The target is a Rieske 2Fe-2S domain-containing protein from Betaproteobacteria.

Target sequence: MPWKKVCSLNDLEKDQIAEFDVQGVLVAVVRGENQPVVIPPMCPHLEEPLCEGVCDGRTLTCHKHLWQWDLETGNPMGLAQKPLKRYDSKVEGDTLFALIDQEILYDYE

Starting nanobody, numbered sequentially along the chain: QVQLQESGGGLVQAGGSLRLSCAASGRTDRLRQMGWFRQAPGKEREFVAAVSYYGVKIYYADSVKGRFTISRDNAKNTVFLQMNSLKPEDTAVYYCAGKRLFSGKLGEEYFDYWGKGTQVTVSS

This is the structural model for those sequences.
Amino acid sequence: MPWKKVCSLNDLEKDQIAEFDVQGVLVAVVRGENQPVVIPPMCPHLEEPLCEGVCDGRTLTCHKHLWQWDLETGNPMGLAQKPLKRYDSKVEGDTLFALIDQEILYDYE
Amino acid sequence: QVQLQESGGGLVQAGGSLRLSCAASGRTDRLRQMGWFRQAPGKEREFVAAVSYYGVKIYYADSVKGRFTISRDNAKNTVFLQMNSLKPEDTAVYYCAGKRLFSGKLGEEYFDYWGKGTQVTVSS
Repeated sequence: MPWKKVCSLNDLEKDQIAEFDVQGVLVAVVRGENQPVVIPPMCPHLEEPLCEGVCDGRTLTCHKHLWQWDLETGNPMGLAQKPLKRYDSKVEGDTLFALIDQEILYDYE
Repeated sequence: QVQLQESGGGLVQAGGSLRLSCAASGRTDRLRQMGWFRQAPGKEREFVAAVSYYGVKIYYADSVKGRFTISRDNAKNTVFLQMNSLKPEDTAVYYCAGKRLFSGKLGEEYFDYWGKGTQVTVSS
């Protein structure tokens, strides 16, 4: 099982987007109003870092073209035309883990 | 392997302006955040300003808000600190700092790369 430590929960602040290196795989973590969500660091639309974006508790908004997603489901909202891919994650104690078998990549054509 | 080199320090009279530059070299595609710290004689190093790669996330210490402006030119791999309305208490060694990965945490322990510093002296 390729469950890997991402961070301590103490590394996360509400509605903040932070980046972590998980054994060579870069991820972003967003802690909205619910459990932390672990995602690829780049926007599904274009290779732009999601850390420049905004979280409002439920919705992640990419800074560049303002595509939006529901954090809990990954479903596109507003202008977004692709879902937000996510790594399965779990919290054990104060530690966030993600199931990272392979790096999730988007096809940008 | 990132190297940071500051320039633009010097002596200026109170009320004057200086513009600091920090040139980054090496693996600069991995600098998600850059910033400035300063250390006055006999004091601990303190945060001044930071900017994200695209300039959307910008942070200032309260003591410099409205007087200092941080900016970043990614084509030149350079971050700038425009310092206006300088006061004698701004006298310090100014350090450029960089983070490989973005976060909202701004203590010096969260920055991965450091320049050697440039002296700014503000005379009355």

All structures and changes in binding described here come from prediction, not from measurement.

The first variant swaps binder Tyr54 to Arg in CDR2 and is predicted to stabilize the complex. A hydrogen bond to target Glu48 becomes a salt bridge, and binder Val56 gains packing and a backbone hydrogen bond with target Glu52. These gains appear to outweigh lost packing against target Glu48, Pro49 and His63. The variant becomes the parent sequence, on which further swaps are made.

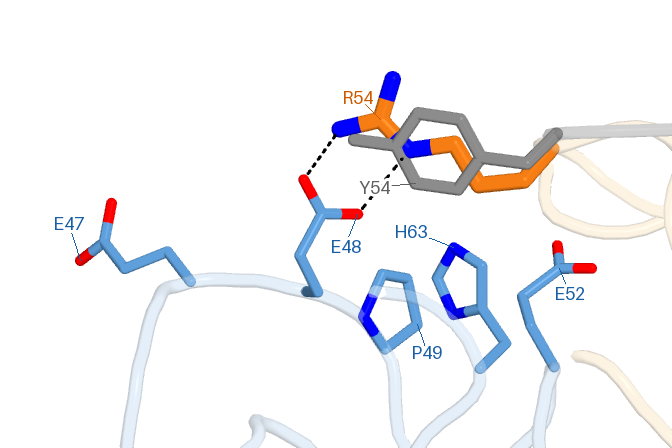
Tyr54 to Arg, with the old side chain in gray, the new one in orange, and target Glu48, Pro49, Glu52 and His63 in blue. The close-ups each come from a single predicted structure, whose polar contacts are dashed; some don't hold up in repeat predictions, and the text doesn't count them.

Changing binder Leu101 to Ile in CDR3 is predicted to destabilize the complex strongly. Leucine lies against target Glu19, Phe20, Asp21 and Leu26, whereas isoleucine misses Asp21. Binder Arg32 also loses its packing on target Glu19, and binder Lys105 its hydrogen bond to target Asn10. Branching close to the backbone may fit these target strands poorly, and Leu101 stays.

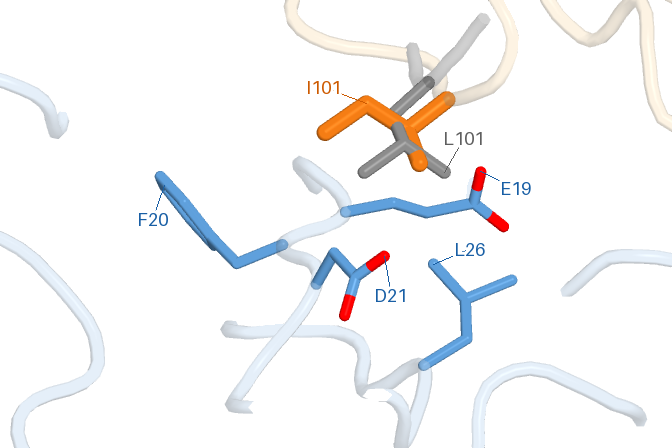
Leu101 to Ile beside target Glu19, Phe20, Asp21 and Leu26.

For binder Ser52 to Tyr together with Tyr53 to Pro, the prediction is a large destabilization. Both original residues hydrogen-bond to target Glu52, Tyr53 through its backbone. The variant cannot be placed reliably on the target and is dropped. Tyrosine's bulk or proline's lack of a backbone NH could be responsible.

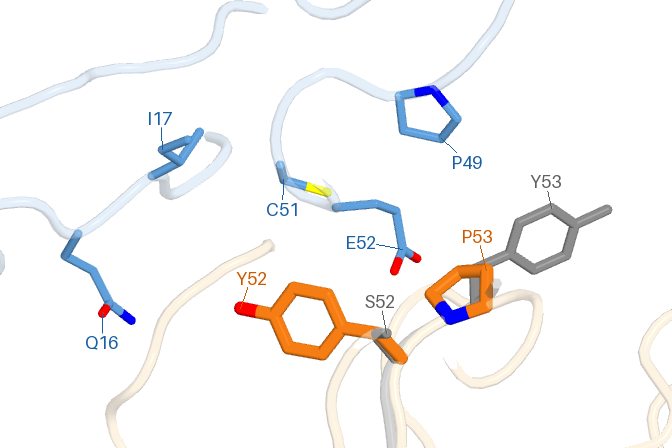
Ser52 to Tyr and Tyr53 to Pro, laid onto the earlier design's pose near target Pro49, Cys51 and Glu52.

A variant combining binder Tyr53 to Trp and Tyr59 to Val is predicted to stabilize the complex. Trp53 keeps the backbone hydrogen bond to target Glu52 and rests on target Pro49, which binder Arg32 no longer contacts. Binder Arg54 gains packing on target Pro49 and His63. Position 59 has no consistent target contact before or after, but neither swap is tested alone, so the gain belongs to the pair. Both enter the parent sequence.

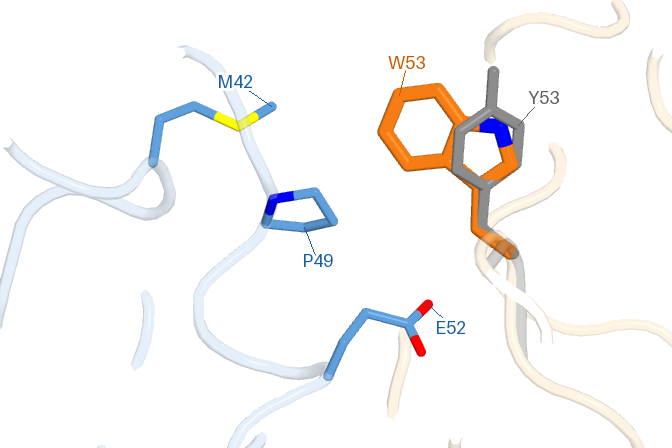
Tyr53 to Trp with target Met42, Pro49 and Glu52.

Pairing binder Ser52 to Tyr with Lys57 to Arg is predicted to destabilize the complex severely. In the parent sequence, Ser52 hydrogen-bonds to target Glu52, and Lys57 to the backbone of target Cys51 and Gly53. No dependable binding geometry emerges, and neither swap is kept. Both variants with binder Tyr52 fare badly, which hints at crowding there, although each carries a second swap.

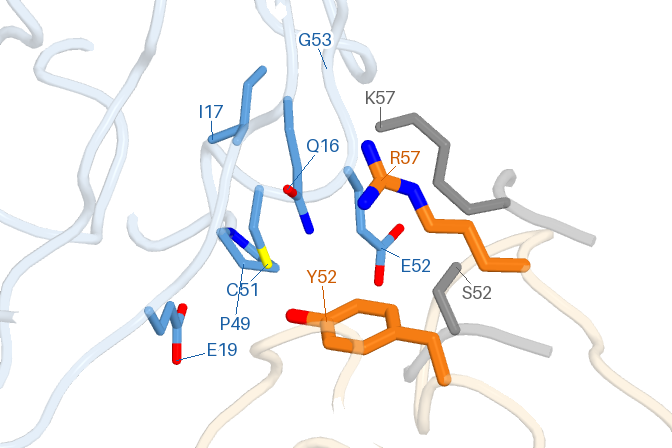
Ser52 to Tyr and Lys57 to Arg near target Cys51, Glu52 and Gly53.

Swapping binder Phe102 to Ile brings a large predicted destabilization. The backbone hydrogen bonds to target Glu19 survive, as does packing on target Glu19 and Cys51, but contact with target Ile17 disappears. Binder Lys105 also loses its bonds to target Asn10 and Glu13, and new CDR2 contacts do not compensate. The aromatic ring probably supplies reach that isoleucine lacks, and Phe102 remains.

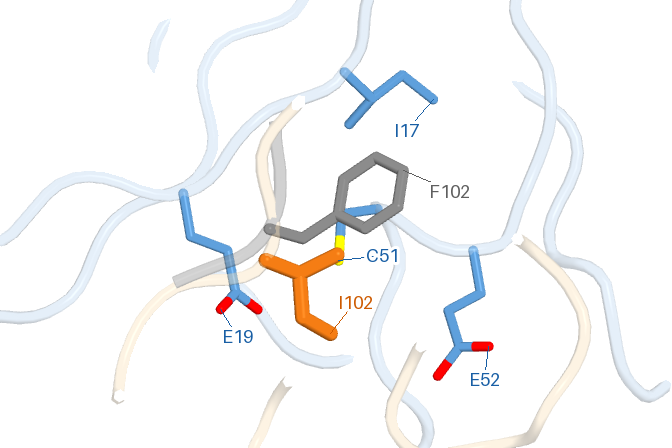
Phe102 to Ile among target Ile17, Glu19, Cys51 and Glu52.

Returning binder Arg54 to Tyr is predicted to destabilize the complex greatly. Tyrosine preserves the packing on target Pro49, Glu52 and His63 but offers target Glu48 only a hydrogen bond. Binder Trp53 comes off target Pro49, and binder Val56 loses its backbone hydrogen bond to target Glu52. Arg54 is retained, and its advantage seems to combine charge pairing with better seating of its neighbors.

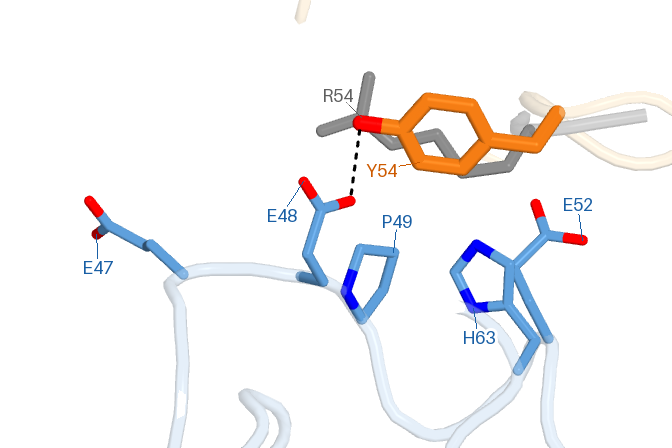
Arg54 to Tyr with target Glu48, Pro49, Glu52 and His63.

With binder Arg32 to Pro in CDR1 and Phe102 to Ala in CDR3, the complex is predicted to be far less stable. Proline gives up the salt bridge to target Glu19 and only grazes that residue, while alanine falls short of target Ile17. The binder shifts, shedding some CDR2 contacts with target Pro49 and Glu52. Either swap could contribute, and both are discarded.

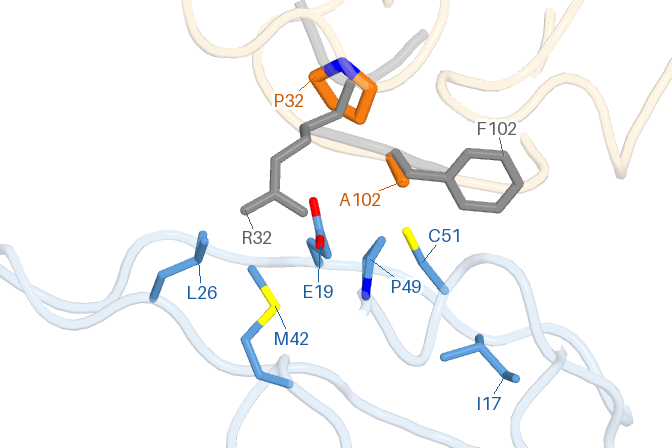
Arg32 to Pro and Phe102 to Ala near target Ile17, Glu19, Pro49 and Cys51.

Changing binder Lys105 to Leu leaves predicted stability essentially unchanged. Leucine still touches target Asp11 but cannot form the salt bridge to target Glu13 or the hydrogen bond to the backbone of target Asn10. Those bonds seem to add little, perhaps because water competes for them. The parent sequence keeps Lys105.

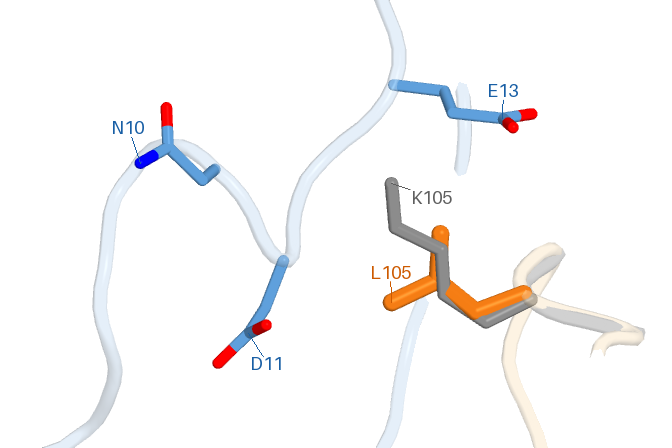
Lys105 to Leu beside target Asn10, Asp11 and Glu13.

Together, binder Arg54 to Lys and Leu101 to Arg are predicted to destabilize the complex sharply. The modelled arrangement is too uncertain to assign new contacts. Lysine might reach target Glu48 less well, or a long charged side chain might not suit leucine's place beside target Phe20 and Leu26. Neither swap is carried forward.

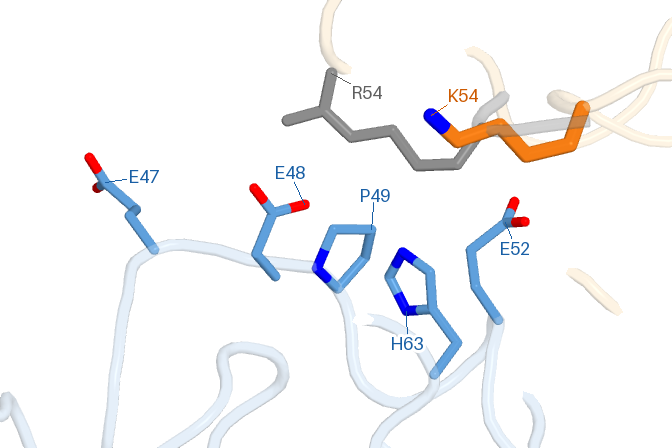
Arg54 to Lys with target Glu48, Pro49, Glu52 and His63.

A large destabilization is predicted for binder Ser52 to Arg. Arginine forms a salt bridge with target Glu52 and a hydrogen bond to the backbone of target Cys51. However, binder Trp53 and Arg54 lose their backbone hydrogen bonds to that glutamate, and Trp53 leaves target Pro49. The long side chain apparently disturbs the loop's fit, despite new backbone bonds from binder Gly55 and Gly104. Ser52 stays.

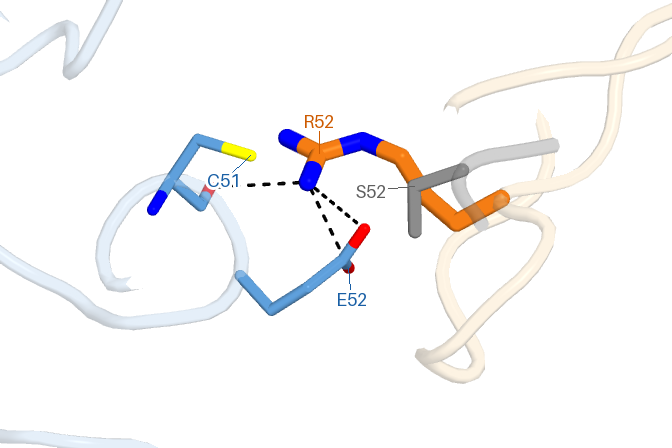
Ser52 to Arg beside target Cys51 and Glu52.

The variant carrying binder Arg54 to Tyr and Gly104 to Arg is predicted to destabilize the complex strongly and is set aside. Arg104 adds a salt bridge to target Glu13 and contact with target Gln16, but binder Lys105 loses its own bridge to Glu13, and Tyr54 engages neither Glu48 nor His63 of the target. The swap at position 54 causes a large predicted loss by itself, so the effect of Arg104 is unresolved.

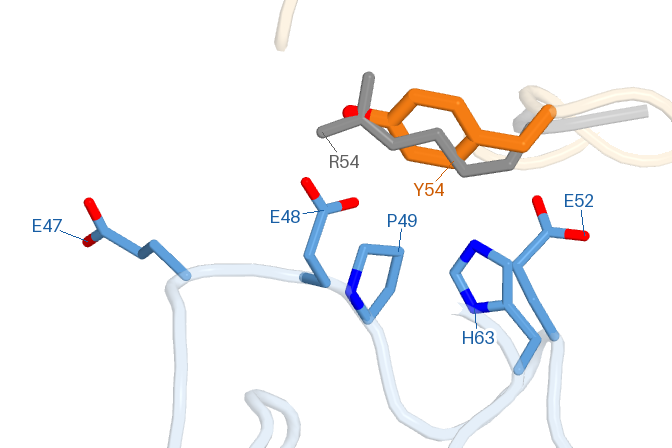
Arg54 to Tyr near target Glu47, Glu48, Pro49, Glu52 and His63.

When binder Gly55 to Ser accompanies Leu101 to Met, the complex is predicted to be greatly destabilized. In the parent sequence, Gly55 only brushes target Glu52, while Leu101 sits against the target strands. The variant yields no trustworthy pose, so contacts cannot explain the result, and both swaps are dropped.

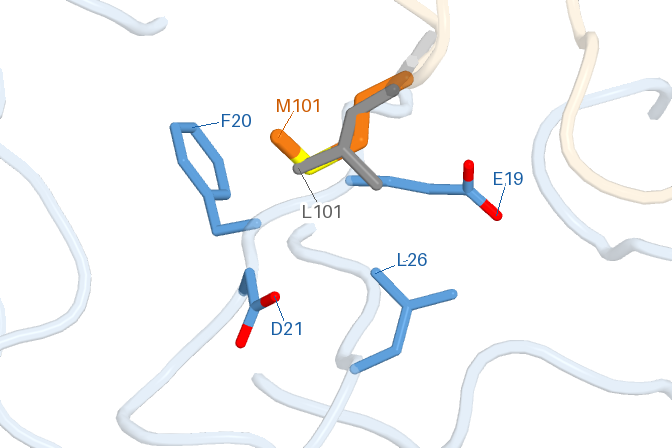
Leu101 to Met with target Glu19, Phe20, Asp21 and Leu26.

Swapping binder Lys57 to Thr is predicted to destabilize the complex. Lysine lies along target Glu52 and hydrogen-bonds to the backbone of target Cys51 and Gly53. Threonine loses those bonds and hardly meets the glutamate, presumably because it is too short. Lys57 is kept.

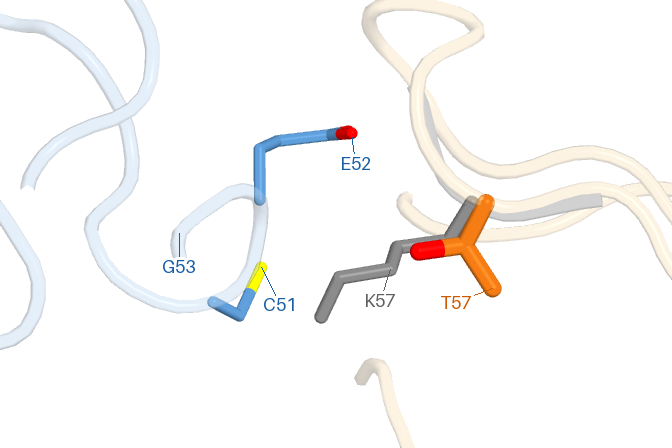
Lys57 to Thr beside target Cys51, Glu52 and Gly53.

For binder Gly104 to Glu, the prediction is a more stable complex. Glycine makes only marginal contact with target Glu13 and Gln16, whereas glutamate settles against Gln16. Binder Trp53 also gains contact with target Met42. Binder Lys105 loses its salt bridge to target Glu13, a bond that already appeared dispensable. Glu104 joins the parent sequence.

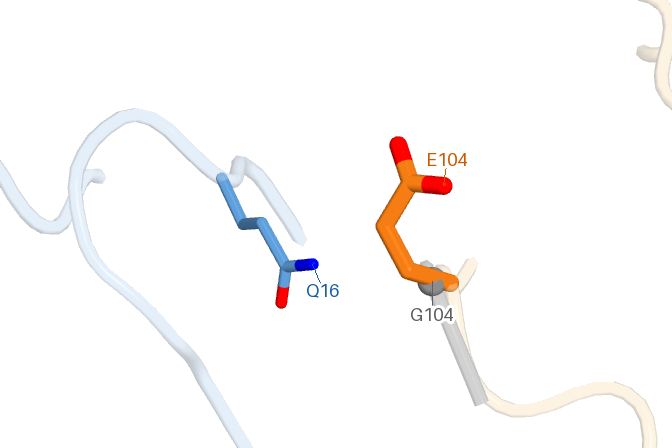
Gly104 to Glu next to target Gln16.

Changing binder Glu104 to His is predicted neither to stabilize nor to destabilize the complex appreciably. Both side chains rest on target Gln16, which suggests that this contact matters more than negative charge. Glu104 remains.

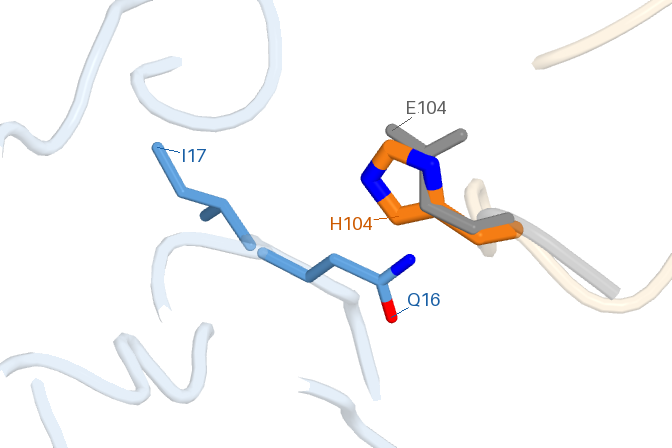
Glu104 to His with target Gln16 and Ile17.

The best design overall carries Tyr53 to Trp, Tyr54 to Arg, Tyr59 to Val and Gly104 to Glu. Its complex is predicted to be far more stable than that of the starting nanobody, and its interface is modelled with confidence.

Final sequence: QVQLQESGGGLVQAGGSLRLSCAASGRTDRLRQMGWFRQAPGKEREFVAAVSWRGVKIVYADSVKGRFTISRDNAKNTVFLQMNSLKPEDTAVYYCAGKRLFSEKLGEEYFDYWGKGTQVTVSS

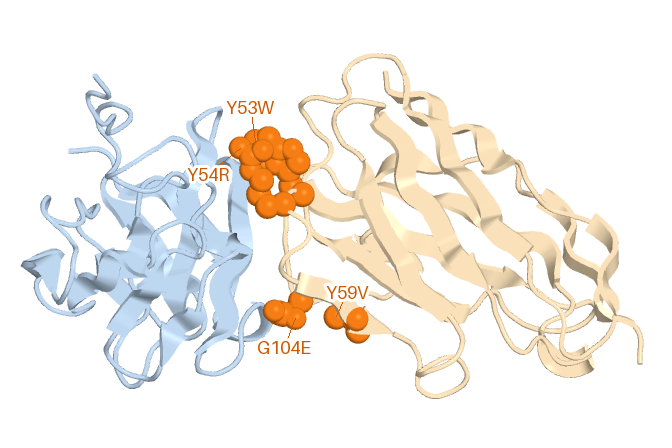
The whole final complex, with the target in pale blue, the binder in pale orange and the side chains that differ from the start as orange spheres.

Against this acidic surface, the predictions favor well-placed positive charges: binder Arg32, Arg54 and Arg100 pair with target Glu19, Glu48 and Asp21, respectively, although Arg100 is never varied. They also favor a CDR2 that holds target Glu52 through a small serine at binder position 52 and the backbone of positions 53, 54 and 56, with a long lysine at 57 reaching the target backbone. Binder Trp53, introduced together with Val59, covers target Met42 and Pro49. In CDR3, the preferred residues are leucine at 101 against target Phe20 and Leu26, phenylalanine at 102 reaching target Ile17, and glutamate or histidine at 104 against target Gln16, while position 105 accepts lysine or leucine. The predictions argue against bulky residues at binder position 52, tyrosine at 54, a short side chain at 57 and isoleucine at 101 or 102, and against gaining a salt bridge at the expense of the CDR2 backbone hydrogen bonds.